Researcher: The target is a DUF4468 domain-containing protein from Roseivirga.

Target sequence: MIMNRNILYVCCILLLSFSGVSKAQSSSYPQIQKLLNQTKGQRLIKDMFENESLVSQSITVNSFTIVKKDKDLGQLETRYYDVPWEDKFRVGCADVKHNKKLIECDFYFEKDFKYTLKWLNDNDEATEHKTSIISVYLIKKDKNRDEFFDQIRPFRSN

Starting nanobody, numbered sequentially: QVQLVESGGGLVQAGGSLRLSCAASGSISNIITTGWYRQAPGKERELVAAILGNGFIRYADSVKGRFTISRDNAKNTVYLQMNSLKPEDTAVYYCNFRLRPDDVRSADFDRYWGKGTPVTVSS

Predicted starting complex, target first:
């Protein structure tokens, strides 16, 4: 007559701490962010048709966001989700054609991940897409490129 | 390759109307942005109208209320309806498409421009 305890519903929220997530990966991104901040306001394109500049670049352990300003169309946010920075990737860098103070480094991942495109200011509708490639901009100095690669390197393939 | 072909330009009297068309041909993937620009003699090229993202539309202040941009996604075509034309609208009009490639490019856009279609508005 006291066996109704078998209907006991346990609503326990157990917070499970998992060891094995590298804090070194998380802590290195503030230094990368510092390098990215140097690019604020830099021109990306200036030609007969196009006039585009950087507003910001931001990075986390699993994301990247870049905001570019088009002279005529406004600010475009590109936001990448679930970026596999800890997986293998290849990197290639080249001078930015319209601004020799910048380099563009293209990261080639082995997996696809989601990104969104969103025009800021007047429209908050985003479109969703997939890619395995991210382009990152740095001020062209030897120390900046070396420091960037040292901070992101843990899983870079040769 | 993508090729853009503008049509519908010509000579028109002030107060008249024209409809420009721009058809894209070739291997079209993700059209992200499309629009119209114009360049008058001795001036820099300027935006006239654009369709952004999921249909947000932007107009130059000088054409608001007179011009209407639209697109037909099935035909990969963008239109510019130009009403109440003024001599100041005299220019070569260019269409623009910004495409995101499927999987072989960086996250940047492929950018395509038409050869232009001249519009002359006489007083």
């Amino acid at each position: 007559m006291i066996m109704n305890r078998n209907i006991l519903y346990v609503c326990c929220i157990l917070l499970l701490s998992f060891s094995g997530v590298s804090k070194a990966q998380s802590s290195s991104y503030p230094q990368i962010q510092k390098l990215l901040n140097q690019t604020k306001g830099q021109r990306l394109i200036k030609d007969m048709f196009e006039n585009e500049s950087l507003v910001s670049q931001s990075i986390t352990v699993n994301s990247f966001t870049i905001v570019k300003k088009d002279k005529d169309l406004g600010q475009l946010e590109t936001r990448y989700y679930d970026v596999p920075w800890e997986d293998k990737f290849r990197v290639g860098c080249a001078d930015v054609k319209h601004n020799k103070k910048l380099i563009e480094c293209d990261f080639y991942f082995e997996k696809d991940f989601k990104y969104t495109l969103k025009w800021l200011n007047d429209n908050d509708e985003a479109t969703e897409h997939k890619t395995s490639i991210i382009s990152v901009y740095l001020i062209k100095k030897d120390k900046n490129r070396d420091e960037f690669f040292d901070q992101i390197r843990p899983f870079r393939s040769n | 390759q993508v090729q853009l072909v503008e049509s519908g330009g010509g000579l028109v009297q002030a107060g008249g109307s024209l409809r420009l068309s721009c058809a894209a041909s070739g291997s079209i993937s993700n059209i992200i942005t499309t629009g119209w620009y114009r360049q008058a003699p001795g001036k820099e090229r300027e935006l006239v109208a654009a369709i952004l993202g999921n249909g947000f539309i932007r107009y130059a202040d000088s054409v608001k209320g007179r011009f209407t941009i639209s697109r037909d996604n099935a035909k990969n075509t963008v239109y510019l309806q130009m009403n109440s034309l003024k001599p100041e609208d005299t220019a070569v009009y260019y269409c623009n498409f910004r495409l995101r490639p499927d999987d072989v490019r960086s996250a940047d856009f492929d950018r395509y421009w038409g050869k232009g279609t001249p519009v002359t508005v006489s007083s």

Modeller: Every structure and binding outcome here is a computed prediction, not a measurement.

Researcher: Would S106H and D108E, in CDR3, be expected to raise or lower binding?

Modeller: Neither, most likely, so the start remains the baseline. S106 only grazes target I133, and histidine finds no lasting partner. The longer glutamate keeps D108's charge but loses its salt bridge to target K68, suggesting that bridge is dispensable.

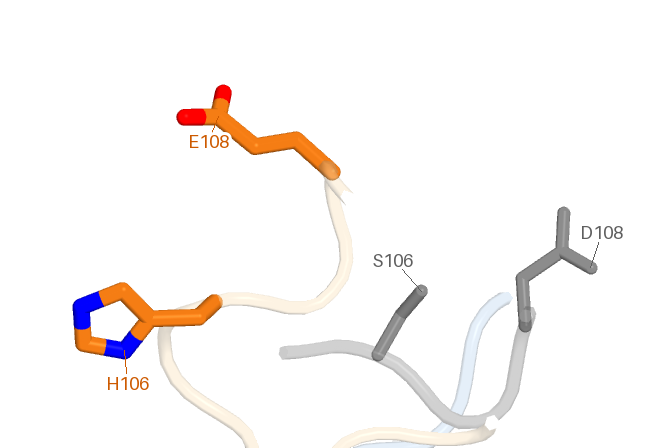
S106H and D108E, with the old binder overlaid on the new pose and no target residue near enough to draw; close-ups show old side chains gray, new ones orange and target residues blue. Dashes in these pictures mark polar contacts in a single prediction; the text counts only contacts that most of the models share.

Researcher: Is F56L in CDR2, with R100S and R111E in CDR3, predicted to be better, worse or tied?

Modeller: Far worse, with no reliable pose. In the baseline, F56 rests against target D122 and N123, R100 hydrogen-bonds to target Y115, and R111 forms salt bridges with target E50 and E52. Glutamate at 111 would plausibly repel those acids, though the other mutations may contribute.

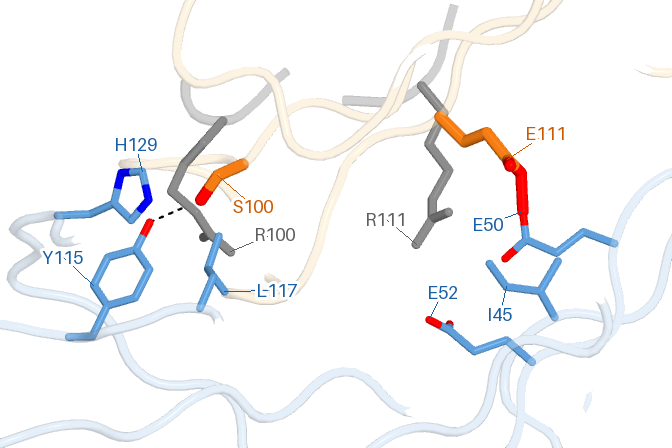
R111E and R100S with target E50, E52 and Y115.

Researcher: Are S106F and R111Q, both in CDR3, tolerated without loss of predicted affinity?

Modeller: No, it drops sharply, and the pose is again uncertain. Glutamine is neutral, so simply losing the positive charge beside target E50 and E52 may be enough. Bulky phenylalanine near target I133 could also interfere.

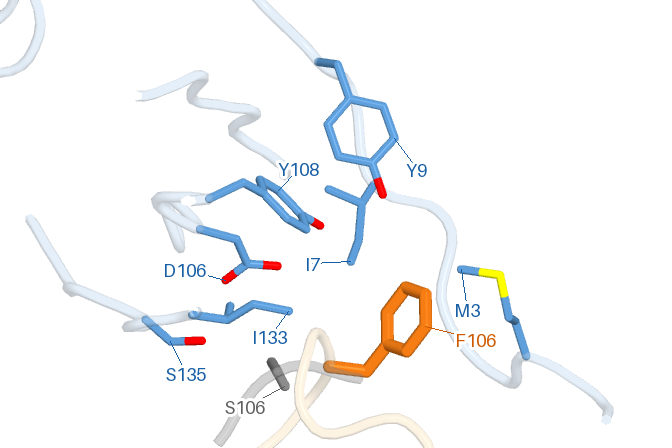
S106F with target D106, Y108 and I133.

Researcher: Is modelled binding diminished by N54S and F56Y in CDR2 plus F109V in CDR3?

Modeller: No, it is about level, and the baseline stays. S54 and Y56 add hydrogen bonds to target D124 and N123, respectively. The smaller V109 gives up phenylalanine's packing on target L76 and L117, and binder R58 loses its salt bridge to target D122. Gains and losses may cancel.

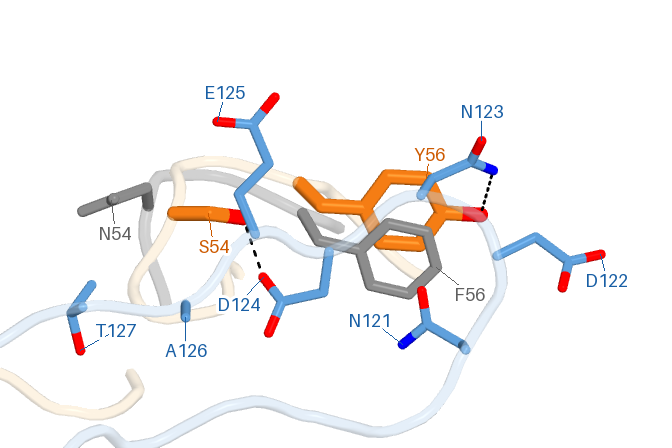
N54S and F56Y with target N123, D124 and E125.

Researcher: Should the nanobody bind better with I32L in CDR1 and R98I and D102R in CDR3?

Modeller: No, the prediction is worse. Isoleucine cannot replace R98's salt bridges to target E50 and D70, the likeliest cost, even though binder R111 now reaches D70. L32 loosens the contact with target L117, and position 102 has no steady partner either way.

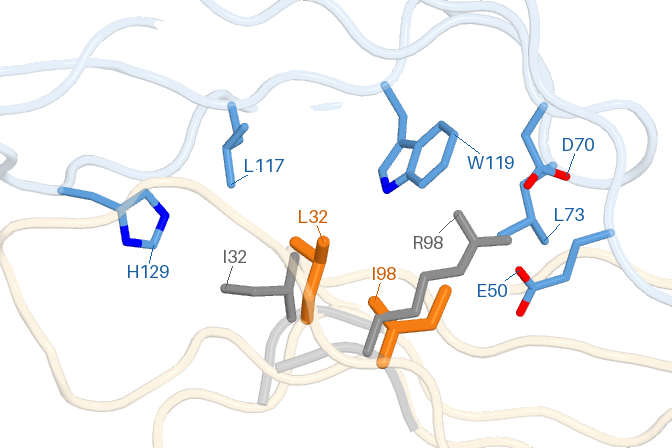
R98I and I32L with target E50, D70 and L117.

Researcher: Does computed binding rise after F56N in CDR2 and D108N in CDR3?

Modeller: Yes, and this candidate becomes the baseline. N56 trades aromatic packing for a hydrogen bond to target D124. N108 replaces the salt bridge with hydrogen bonds to target K68, E104 and Y137. Amides both donate and accept hydrogen bonds, which probably suits these polar sites, though neither mutation is isolated.

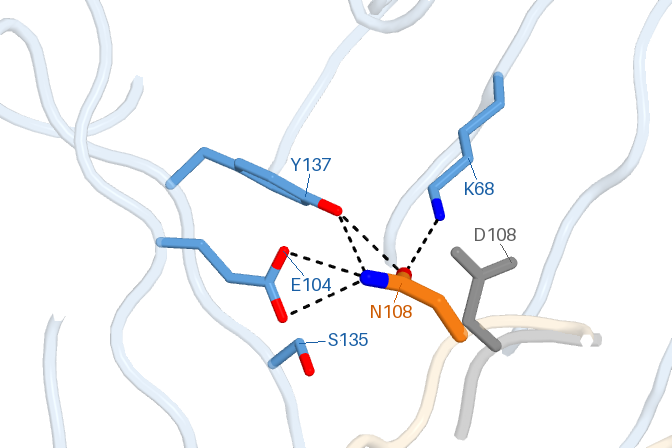
D108N with target K68, E104 and Y137.

Researcher: Would G53R and R58E in CDR2, with V104A in CDR3, likely raise or lower binding?

Modeller: Lower it greatly, leaving no dependable pose. R58 pairs with target D122 and the backbone of L73, so glutamate may be repelled. Arginine could crowd G53's spot beside target W119 and T127, while alanine trims V104's packing surface against target Y108 and I133.

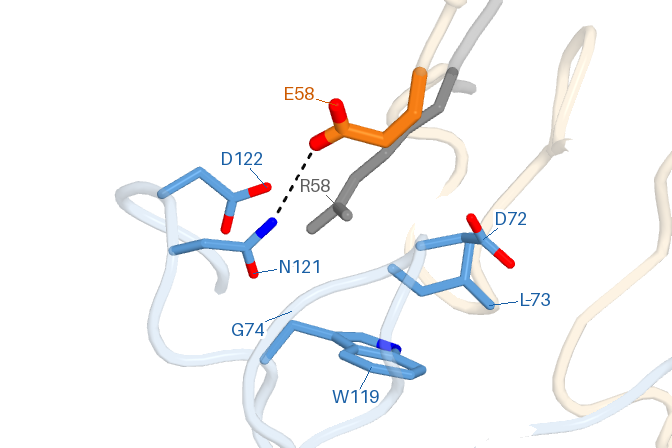
R58E with target L73 and D122.

Researcher: What is the prediction for R58I in CDR2 with S106D and F109W in CDR3: better, worse or tie?

Modeller: A tie, so the baseline holds. I58 exchanges arginine's polar bonds for packing on target L73, so a positive charge there seems optional. D106 loses serine's hydrogen bond to target E104, while W109 leans on target L76 as phenylalanine does.

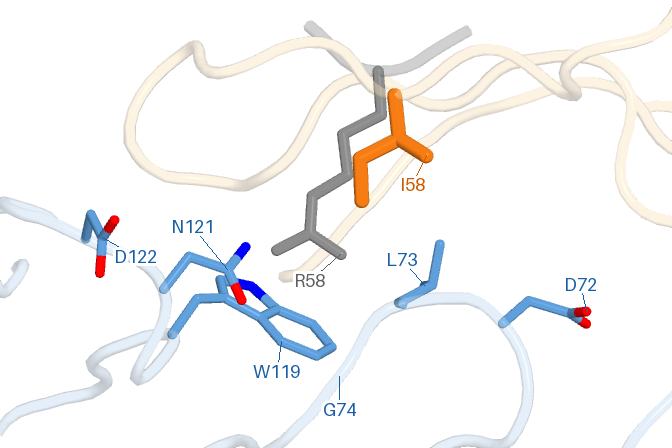
R58I with target L73 and D122.

Researcher: Does predicted affinity survive A50I and N54S in CDR2 with F109P in CDR3?

Modeller: Yes, it even improves, making this the new baseline. I50 packs against target L73, which alanine hardly reaches, and S54 keeps the hydrogen bond to target D124. P109 gives up target L76, while binder R98 gains a salt bridge to target E52. Fuller hydrophobic contact is a plausible benefit, but the credit cannot be divided.

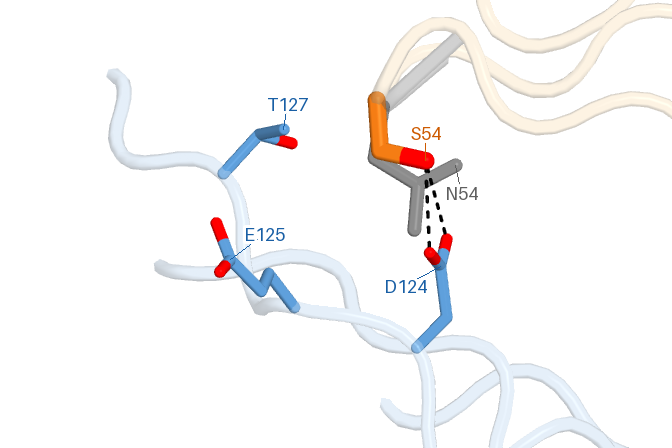
N54S with target D124, E125 and T127.

Researcher: Is expected binding diminished by I32L in CDR1, R58W in CDR2 and V104I in CDR3?

Modeller: Yes, and the pose moves. W58 loses arginine's bonds to target D122 and the D72 and L73 backbone, without the packing isoleucine offers there. L32 shifts from target L117 to L76, and I104 loses valine's faint contact with target Y108 and I133.

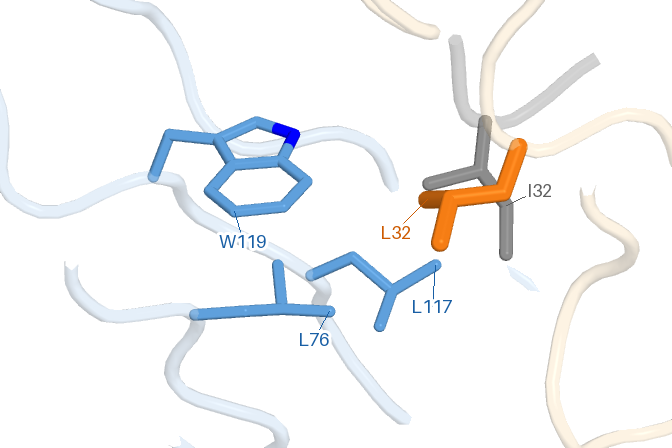
I32L with target L76 and L117.

Researcher: Is the nanobody predicted to bind better with R98V and R111Y in CDR3?

Modeller: No, far worse. V98 has no stable partner, and Y111 merely lies against target E50. Both arginines' salt bridges vanish, probably leaving the acidic patch of target E50, E52 and D70 uncompensated.

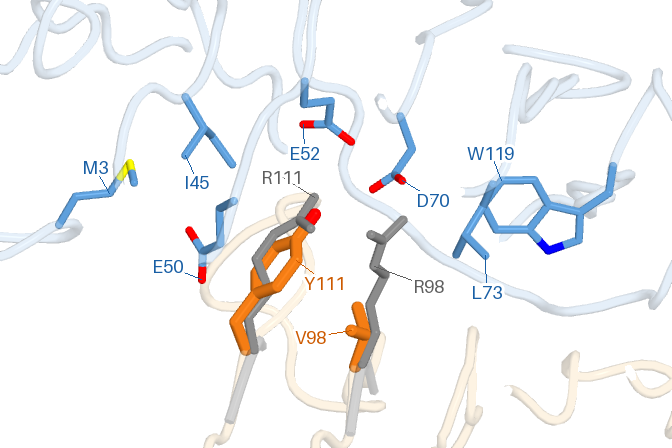
R111Y and R98V with target E50, E52 and D70.

Researcher: Does modelled binding rise with I32L and T33S in CDR1 and L52Y in CDR2?

Modeller: No, it falls steeply, and no convincing pose emerges. In the baseline, I32 packs on target L117, T33 on target L73 and W119, and L52 on target W119 and D124. Reshaping all three may spoil the fit to this largely hydrophobic surface.

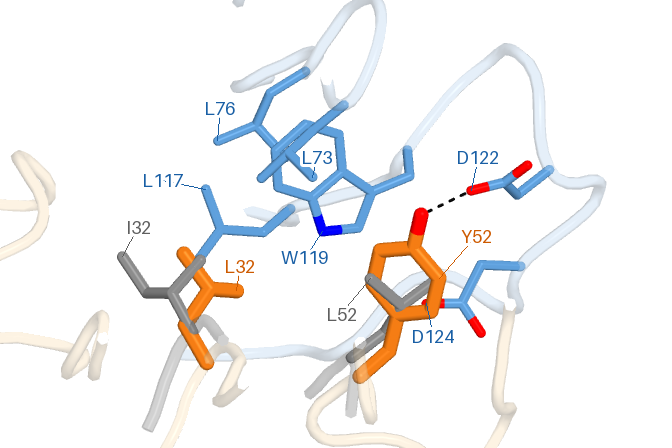
L52Y and I32L with target L117, W119 and D124.

Researcher: Would T33S and L52Y, with R105P in CDR3, be expected to raise or lower binding?

Modeller: Lower it, most likely. Without threonine's methyl, S33 only brushes target L73 and W119. Y52 adds hydrogen bonds to target N121, D122 and the L73 backbone, but binder R58 loses its bond to that backbone. P105 packs on target D106 and I133, losing R105's backbone hydrogen bond to target Y108.

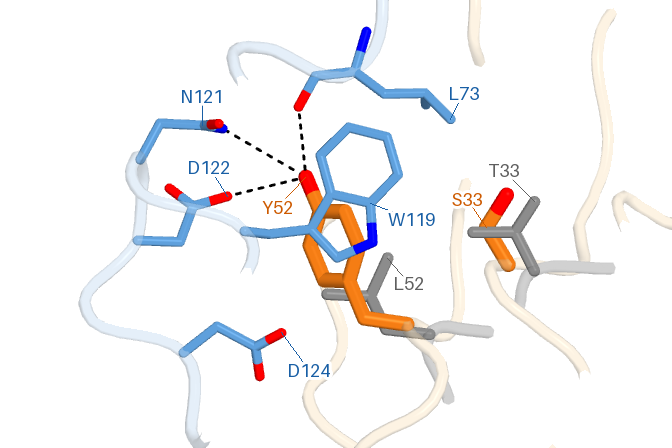
L52Y and T33S with target L73, W119, N121 and D122.

Researcher: Are L52Y and R105P alone predicted better, worse or tied?

Modeller: Worse, so T33S is not needed for a loss. Y52 again bonds to target D122 and the L73 backbone, showing that added hydrogen bonds do not guarantee a gain. P105 again lacks the bond to target Y108 and may also constrain the loop.

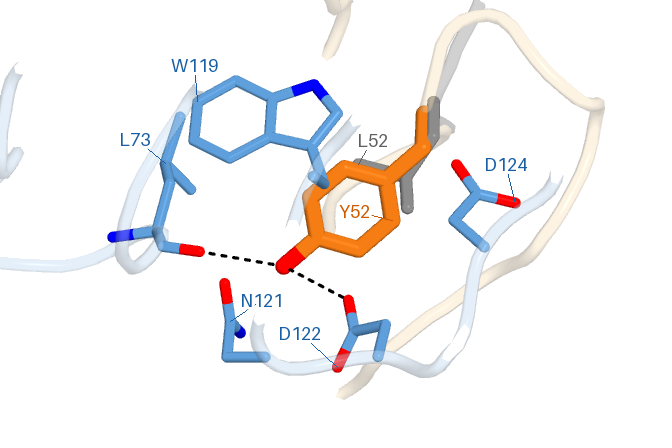
L52Y with target L73, W119 and D122.

Researcher: Is L52Y with R100K and R111Y tolerated without loss of computed affinity?

Modeller: No, the loss is large. Y111 hydrogen-bonds to target E52 but cannot form salt bridges. K100 leaves arginine's contacts with target L117 and H129 for Y115. Y52 bonds to the target L73 backbone, while binder R58 loses both that bond and its bridge to target D122.

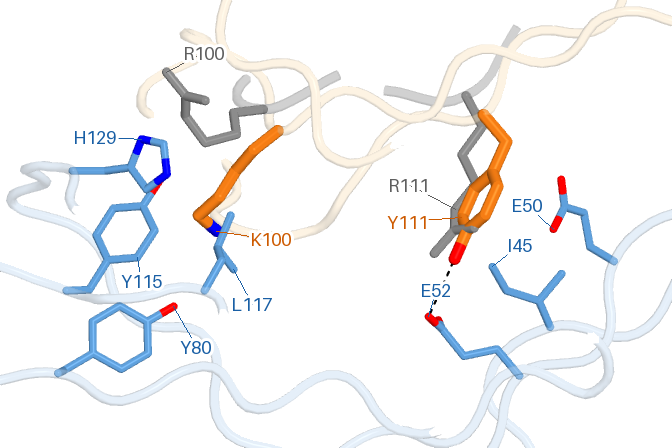
R111Y and R100K with target E50, E52, Y115 and H129.

Researcher: Is predicted binding diminished by I50V in CDR2 with A107P and D110S in CDR3?

Modeller: Yes. V50 still meets target L73, and position 110 remains unengaged. P107 keeps alanine's contact with target I133 but loses I134. Binder R105's bond to target Y108 and R98's bridge to target E50 also go, perhaps because proline distorts CDR3.

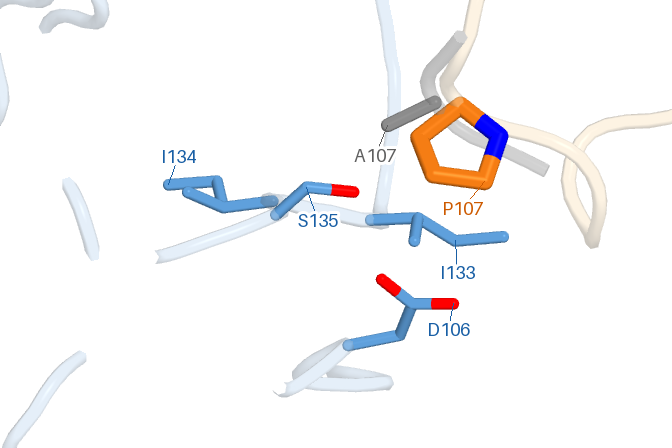
A107P with target I133 and I134.

Researcher: Should G53S and S54T in CDR2, with R105Y in CDR3, give better binding?

Modeller: No, much worse in the model. S53 gains a hydrogen bond to target W119, but T54 loses serine's bond to target D124, and Y105 loses the backbone bond to target Y108. Binder T33 and L47 also lose target L73, suggesting a wider disturbance.

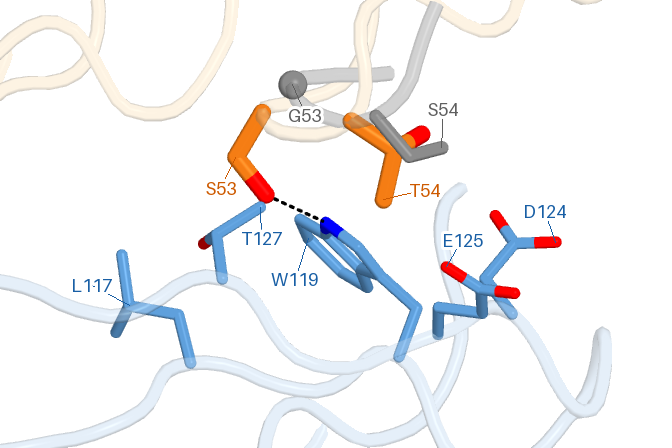
S54T and G53S with target W119 and D124.

Researcher: Does expected binding rise after T33I in CDR1 and D110G in CDR3?

Modeller: No, it falls. I33 retains packing on target L73 and W119, and position 110 has no steady contact before or after, so local contacts do not explain it. The pose shifts, however, and CDR3 loses contacts with target E104, Y108 and I134. Glycine's flexibility might contribute.

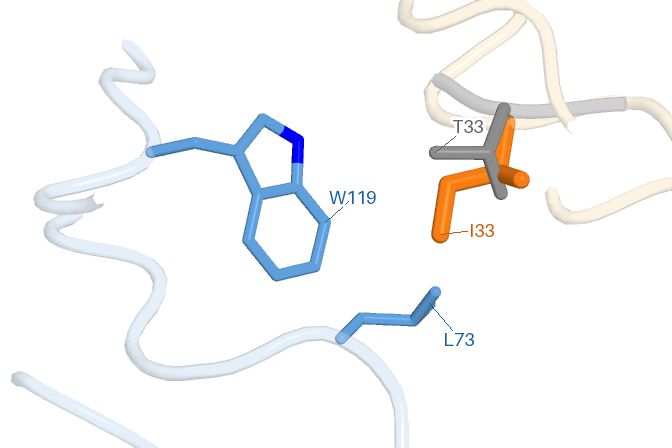
T33I with target L73 and W119.

Researcher: Which design is best overall?

Modeller: The baseline carrying A50I, N54S, F56N, D108N and F109P. It is predicted to bind far better than the start, with moderate confidence in the interface.

Final sequence: QVQLVESGGGLVQAGGSLRLSCAASGSISNIITTGWYRQAPGKERELVAIILGSGNIRYADSVKGRFTISRDNAKNTVYLQMNSLKPEDTAVYYCNFRLRPDDVRSANPDRYWGKGTPVTVSS

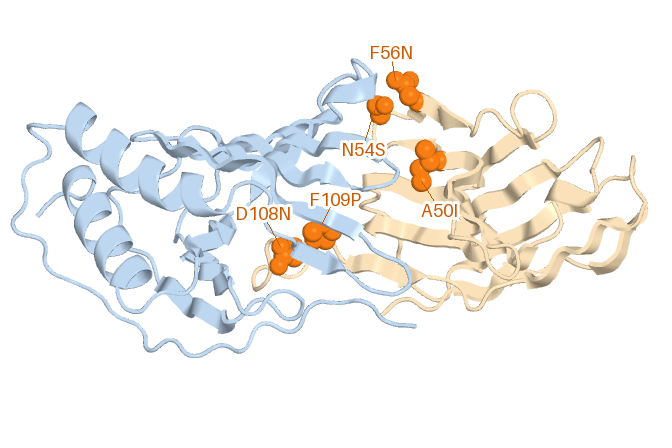
The final complex, with the target pale blue, the binder pale orange and side chains that differ from the start as orange spheres.

Researcher: What does this target want from a binder?

Modeller: The predictions favor arginines at binder 98 and 111, facing target E50, E52 and D70. Every candidate replacing either fares worse, though always alongside other mutations.

They favor compact side chains, binder I32, T33, L47, I50 and L52, against target L73, L117 and W119, with binder W113 on target F49. Small polar residues suit the edges: binder S54 and N56 at target D124, and binder N108 at target E104 and Y137. Binder 58 accommodates arginine or isoleucine, and 109 needs no aromatic ring.

They disfavor acids facing the target's acids, tyrosine at binder 52, and changes that pull binder R105 and A107 away from target Y108 and I134.